Client: The site has a tryptophan on a loop, with a second on a nearby helix. The target is a DNA modification methylase from Lysinibacillus, possibly just one domain: MNEVNVGQTLSTDINVITAEINAYQRVAGEAIFEIGRRLHEVKYNPRKFDLPVGTDKEGREIVARGAWGEFLSSINTSIDSAKWFIAVFIELGGETNRWLTTNKGVDFLYRIATMPKEQRDQPHTILSTGEVKTVDEI

The starting binder is a 76-residue minibinder: SELEALRASEPRVMARAQRLAARMLEGEFDEDPGVDPEERLRGKQRFLPNLFQTLQQMFLARFRELEAEEAARAAQ

Here is the predicted structure of the unmutated complex.
């Protein structure tokens, strides 16, 4: 269970809720690329994440097979699905990246997840730049 | 113009996505030997529509943003 935002009270202002829905929709729309980017980062950088090191068929360092399987299991992701996400990132990410709203949507969720409780109860909006602002700051 | 660049980019990206989907359906990325082929196909049938929906939503959102920016400048 994700405990993030458990204590957050929803806004009663329709304009604020609309802005929040739009922000989550943008994050959901970008999710496939951001999942692929992160899976790729973990798989090809085992030392960075203190994971067991193995090699692929070309001799490049990757997360060791058993540890890779355990990691994917921990995030409820199959080996095939991970390959598909990574393929999307590798094959489509370059040209598509210009048109993504950046990874600011994911950063928004992270900021909300780590925000002090008092601030989490205030209405928020995301600007077209991906910045998080309280309603008063608009 | 950025709008012209976006309009030009969309068909190229969608064509690349279609080619990637074809390669995926042909098995280029089939890595797990223990998965039943029918189960694997059902996974692709769930994944690929999400990919195309994501791309469509991304381009639509960006198009709307650029149109709004142009409309705002024109209203000065």
């Amino acid at each position: 269970m994700n405990e993030v935002n458990v204590g957050q009270t929803l806004s009663t202002d329709i304009n604020v809720i609309t802005a929040e829905i739009n922000a989550y929709q943008r994050v959901a729309g970008e999710a496939i690329f951001e999942i692929g980017r992160r899976l790729h980062e973990v798989k090809y950088n085992p030392r960075k994440f203190d994971l067991p090191v193995g090699t692929d068929k070309e001799g490049r360092e990757i997360v060791a097979r058993g540890a890779w399987g355990e990691f994917l299991s921990s995030i409820n992701t199959s080996i095939d699905s991970a390959k598909w996400f990574i393929a999307v990132f590798i094959e489509l990410g370059g040209e598509t990246n210009r048109w993504l709203t950046t990874n600011k949507g994911v950063d928004f969720l992270y900021r909300i997840a780590t925000m002090p409780k008092e601030q989490r109860d205030q209405p928020h909006t995301i600007l077209s730049t991906g910045e998080v602002k309280t309603v008063d700051e608009i | 113009s950025e709008l012209e660049a976006l309009r030009a980019s969309e068909p190229r990206v969608m064509a690349r996505a279609q080619r990637l989907a074809a390669r995926m359906l042909e098995g280029e990325f089939d890595e797990d030997p223990g998965v039943d082929p029918e189960e694997r196909l059902r996974g692709k049938q769930r994944f690929l529509p999400n990919l195309f929906q994501t791309l469509q939503q991304m381009f639509l959102a960006r198009f709307r943003e650029l149109e709004a920016e142009e409309a705002a400048r024109a209203a000065q």

Consultant: Every structure and change in binding here is computed, with nothing measured. The binder meets the site with two helices and their connecting loop. Each round makes substitutions in the current lead, initially this starting binder.

Client: Can the L6N+F29T variant out-bind the current lead?

Consultant: No, it is predicted to fall far short. In the lead, L6 on the first helix rests against the target's W99, and F29 in the loop against the target's K83 and A87. The variant has no reliable pose. Both substitutions trade hydrophobic surface for smaller polar groups, so either could be responsible.

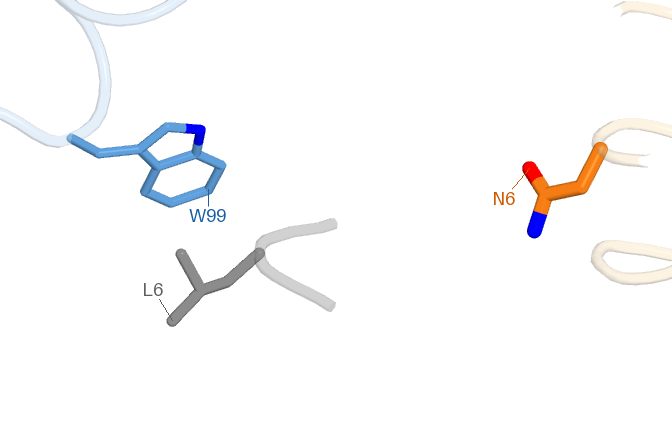
L6N beside target W99, overlaid on the earlier pose, with the old side chain gray, the new one orange and target residues blue. Each close-up shows one of several predicted models, with close polar atoms joined by dashes; a bond that most other predictions lack is treated as absent in the text.

Client: Does S9E+F29D give the target a stronger partner?

Consultant: No, a weaker one, as modelled. The binder's S9, on the first helix, hydrogen-bonds to target E95 and W99. Glutamate still touches W99 but loses those bonds, and the binder's R12 loses its salt bridge to E95. Two acids may be poor neighbors here. Meanwhile D29 only grazes target K83, where phenylalanine packed.

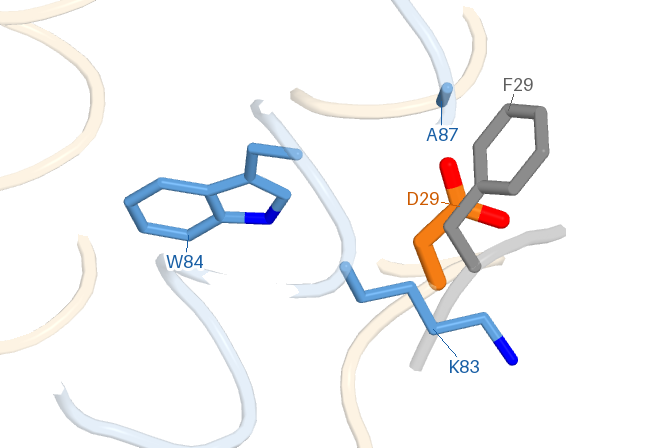
F29D with target K83, W84 and A87.

Client: Tell me whether E2D+L6Y improves affinity.

Consultant: No, predicted affinity drops. Near the binder's N-terminus, E2 forms a salt bridge with target R98 and leans on W99. Aspartate keeps the charge but hardly reaches either, probably because it is shorter. Y6 still packs against W99, so the contacts point more toward position 2, though the effects aren't separated.

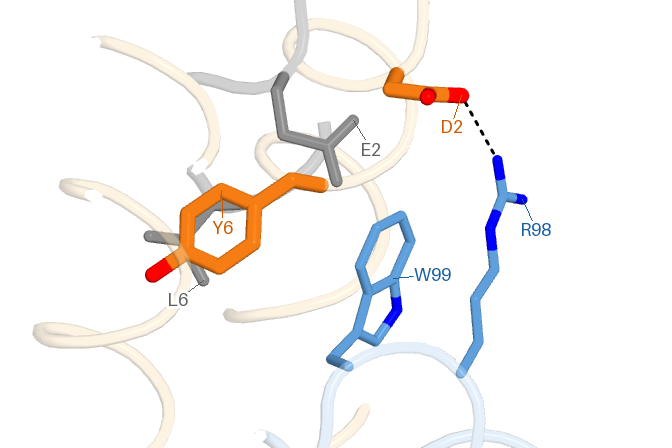
E2D+L6Y with target R98 and W99.

Client: Does S9E+K44A make this a better binder?

Consultant: No, a much worse one in the prediction. E9 again lacks serine's hydrogen bonds. On the binder's second helix, K44 lies against target W84, a reminder that lysine's long carbon chain can pack on a ring. Alanine scarcely reaches it. The binder shifts, and new salt bridges from its loop apparently don't compensate.

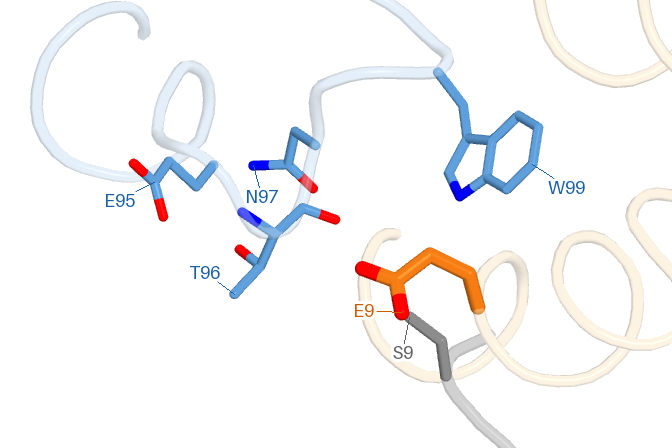
S9E with target E95, T96, N97 and W99.

Client: Weaker or stronger with R23Q+L51E?

Consultant: Far weaker, by prediction, with no dependable pose. The binder's R23, on the first helix, pairs with target E91, and glutamine removes the charge for that. L51, on the second, sits against target I32, V88 and L92. Burying a carboxylate among those hydrophobic side chains is likely to be costly.

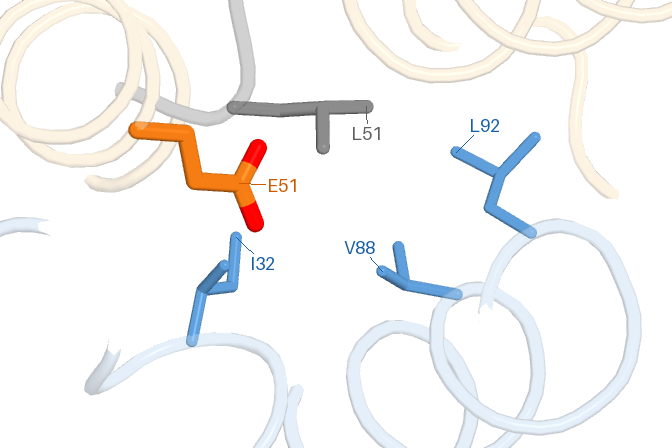
L51E overlaid on the earlier pose, with target I32, V88 and L92.

Client: Can R23H+F47V beat the current lead?

Consultant: No, it is computed to fall well behind, and its placement is uncertain. Histidine is shorter than arginine and mostly neutral, a poor partner for target E91. The binder's F47, on the second helix, spans target I32, W84, F85 and V88. Valine is hydrophobic too, but probably too small to fill that space.

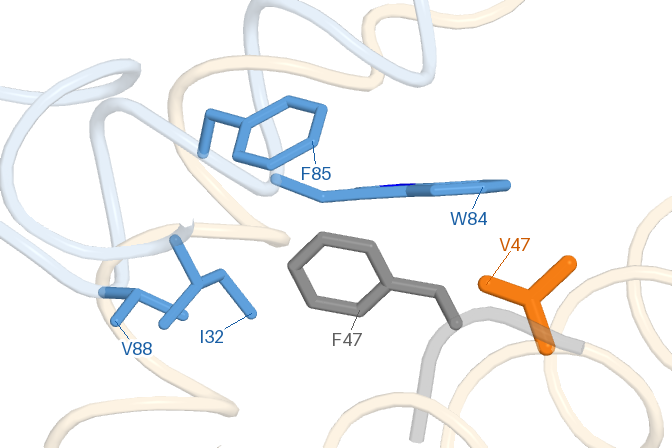
F47V overlaid on the earlier pose, with target I32, W84, F85 and V88.

Client: Would the target find a stronger partner in G43Y+L55S?

Consultant: No, a much weaker one is expected, and no convincing pose emerges. Both positions are on the second helix. G43 just brushes target W84, and there may be no room for tyrosine. L55 packs against target F33, a nonpolar contact that serine is ill suited to keep.

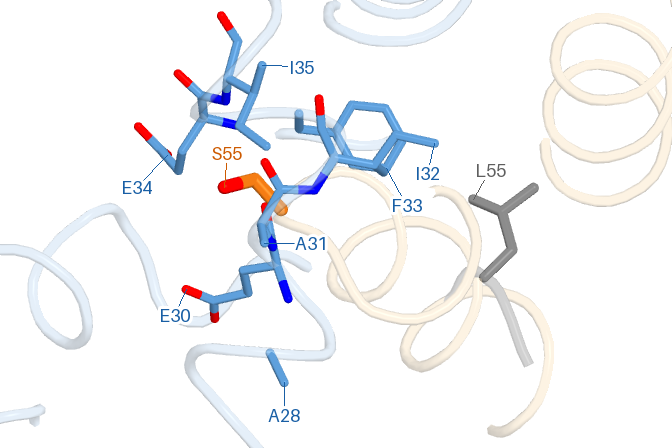
L55S overlaid on the earlier pose, with target F33 and neighbors including I32 and E34.

Client: Does affinity improve with M24L+K44F?

Consultant: No, modelled affinity drops sharply. The binder's M24, on the first helix, and K44 both contact target W84. So do their replacements, and L24 also reaches target A87. But the pose shifts, and the binder's E2, A5 and S9 stop packing on target W99. Reshaping the contact at one tryptophan may disturb the fit at the other.

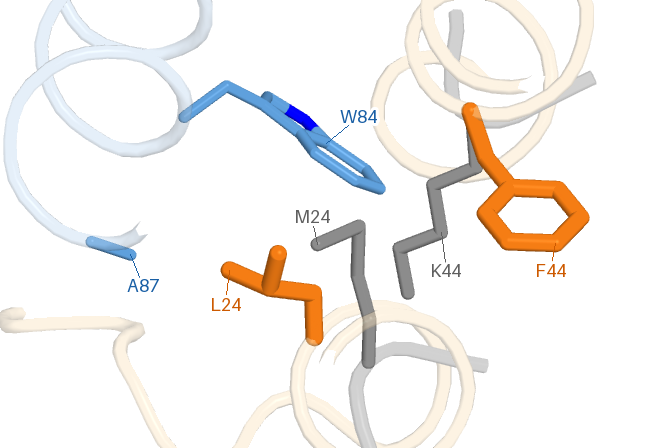
M24L+K44F with target W84 and A87.

Client: Is the binder better with D32L+K44Y?

Consultant: No, it is predicted to be far worse, without a trustworthy pose. D32, in the binder's loop, packs on target I79 and makes a backbone hydrogen bond to D80. Leucine could keep a backbone bond in principle, but may alter the loop's shape. Tyrosine puts another bulky ring where lysine lay against target W84.

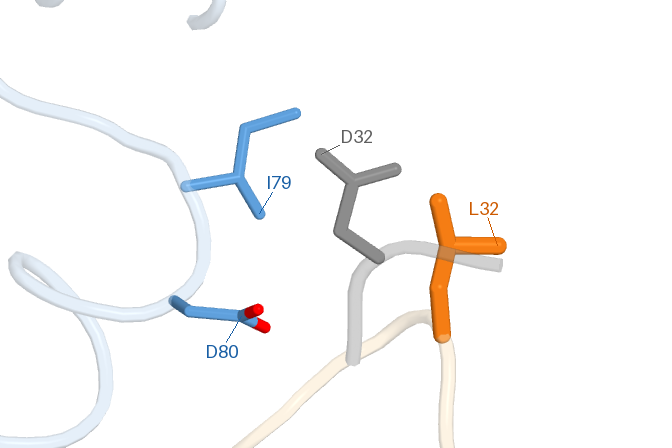
D32L overlaid on the earlier pose, with target I79 and D80.

Client: Weaker or stronger with M24I+E26A?

Consultant: Stronger, in the prediction, and this becomes the current lead. Isoleucine keeps methionine's packing on target W84, and position 26, also on the first helix, has no lasting target contact before or after. The contacts don't explain the gain. A less flexible side chain at 24 or helix-favoring alanine at 26 might contribute.

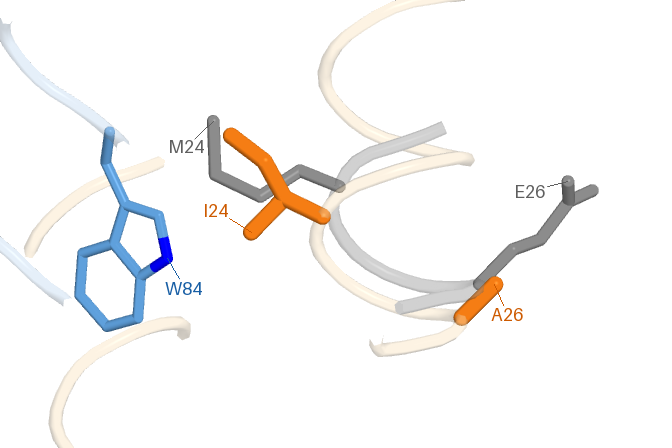
The M24I+E26A variant with target W84.

Client: Can A5E+Q56P out-bind this new lead?

Consultant: No, it is predicted to fall short. The binder's A5, on the first helix, packs on target W99. Glutamate keeps that contact and adds a salt bridge to target R98. Position 56 makes no stable target contact, but proline can distort the second helix, and nearby T54 does lose its packing on target F33.

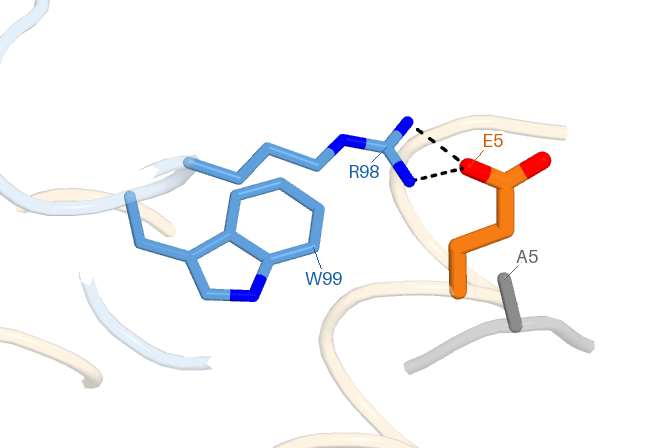
A5E with target R98 and W99.

Client: Does R23Y+G43V offer the target a stronger partner?

Consultant: No, a far weaker one as computed, with no settled pose. Tyrosine cannot replace the binder's salt bridge to target E91. Valine adds a branched side chain at 43, close to target W84, where space may be tight. Either could do the damage.

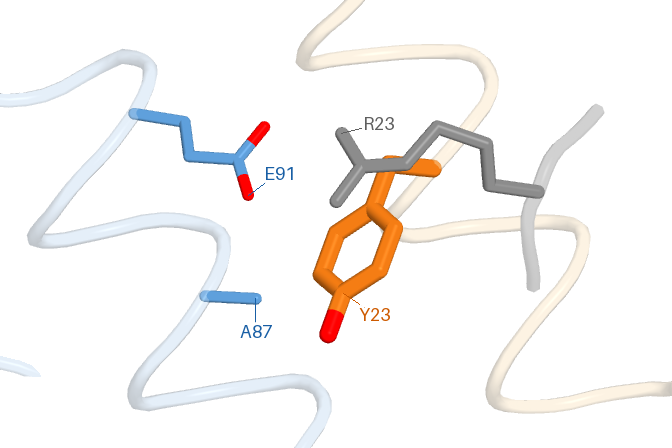
R23Y overlaid on the earlier pose, with target A87 and E91.

Client: I'd like to know whether A5E+F63S improves affinity.

Consultant: Yes, predicted affinity improves, and both substitutions are carried forward. E5 again bridges to target R98 while packing on W99, and the binder's R16 gains packing on target L92. Position 63, on the second helix, holds no steady target contact either way. The opposite outcomes with A5E suggest that proline was the earlier liability, though F63S may itself help. The binder's T54 loses target F33 here too, so that loss alone can't explain the earlier drop.

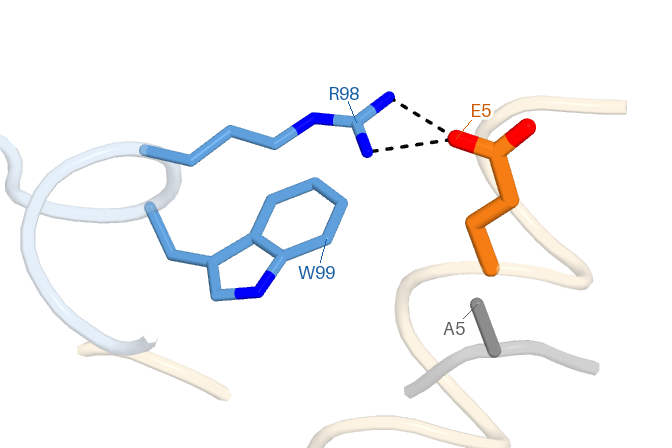
A5E with target R98 and W99.

Client: Does P33D+R64L make a better binder?

Consultant: No, a worse one, as modelled. P33, in the binder's loop, has no regular target contact, but aspartate there comes close to target D80. Repulsion, or a looser loop without proline, could explain why the pose shifts and the binder's F29 leaves target K83 and W84. On the second helix, neither R64 nor L64 consistently touches the target.

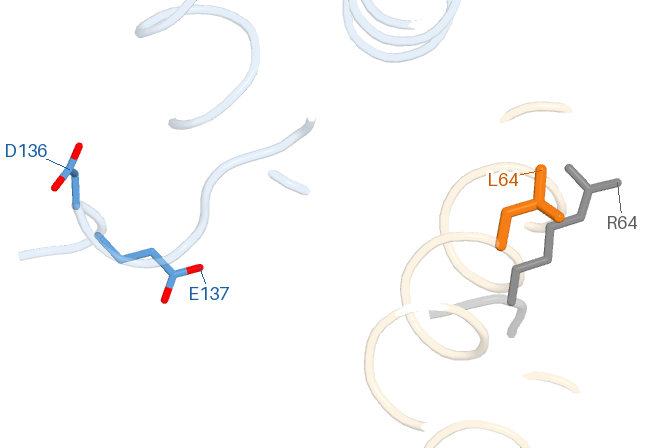
R64L with target D136 and E137.

Client: Weaker or stronger with I24D+K44L?

Consultant: Much weaker, the prediction says, and no pose is reliable. The binder's I24 and K44 both pack against target W84. Aspartate puts a charge against that ring, which is probably unfavorable. Leucine is hydrophobic, but lacks lysine's reach and charged tip.

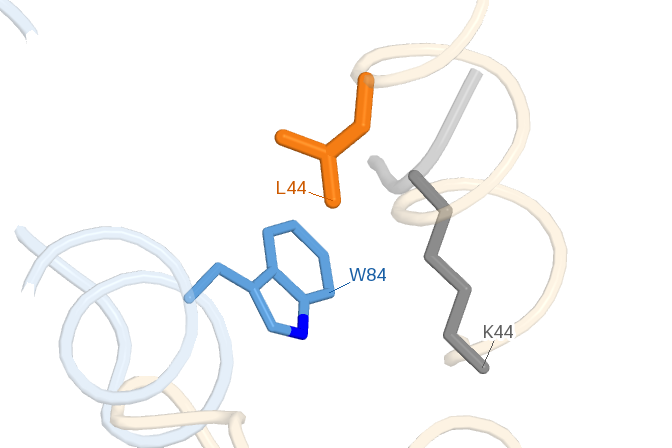
K44L overlaid on the earlier pose, with target W84.

Client: Can P49S+R64E out-bind the current lead?

Consultant: Yes, it is predicted to, and it takes the lead. Neither second-helix position has a persistent target contact before or after. The changes appear in the binder's loop, where D32 gains hydrogen bonds to target S78 and the backbone of I79, and packs on I79, while E31 loses packing on target K83. Removing proline may let the helix and loop settle differently, but neither substitution is tested alone.

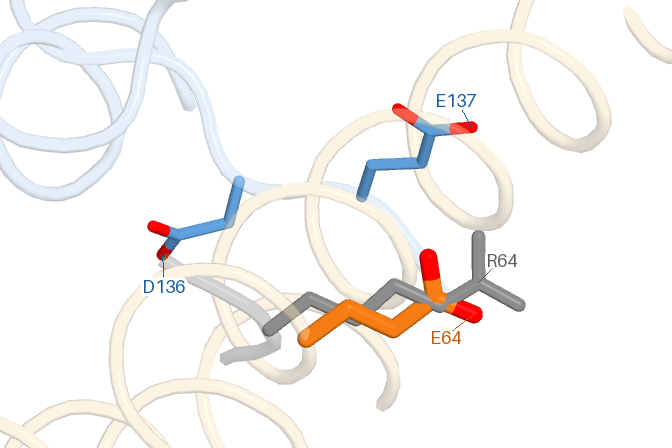
R64E with target D136 and E137.

Client: Which design comes out best overall?

Consultant: That one, carrying A5E+M24I+E26A+P49S+F63S+R64E. It has a confidently modelled interface and is predicted to bind far better than the start: SELEELRASEPRVMARAQRLAARILAGEFDEDPGVDPEERLRGKQRFLSNLFQTLQQMFLARSEELEAEEAARAAQ

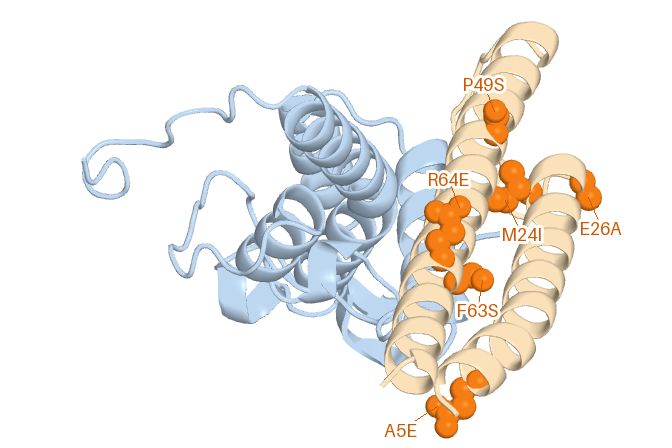
The final complex, with the target pale blue, the binder pale orange and side chains that differ from the start as orange spheres.

Client: So what does this target want from a binder?

Consultant: The predictions favor covering both tryptophans and the hydrophobic surface between them. Around target W99, that means binder L6, M58 and F59 for packing, a small hydrogen-bonding S9, and glutamates at 2 and 5, with E5 pairing with target R98. Around target W84, they favor I24, F29, the long K44 and glycine at 43. In between, large nonpolar F47, L51 and L55 cover target I32, V88, L92 and F33.

At the edges, they favor binder arginines at 12 and 16 for target E95, at 23 for E91 and at 40 for D80, with the binder's E31 and D32 holding the target's S78 to K83 stretch.

They lean against shrinking or charging the hydrophobic contacts, replacing R23 or K44, enlarging G43, adding an acid at 9 or 33, and putting proline in the second helix. Because every substitution comes in a pair, these preferences for single positions remain inferences.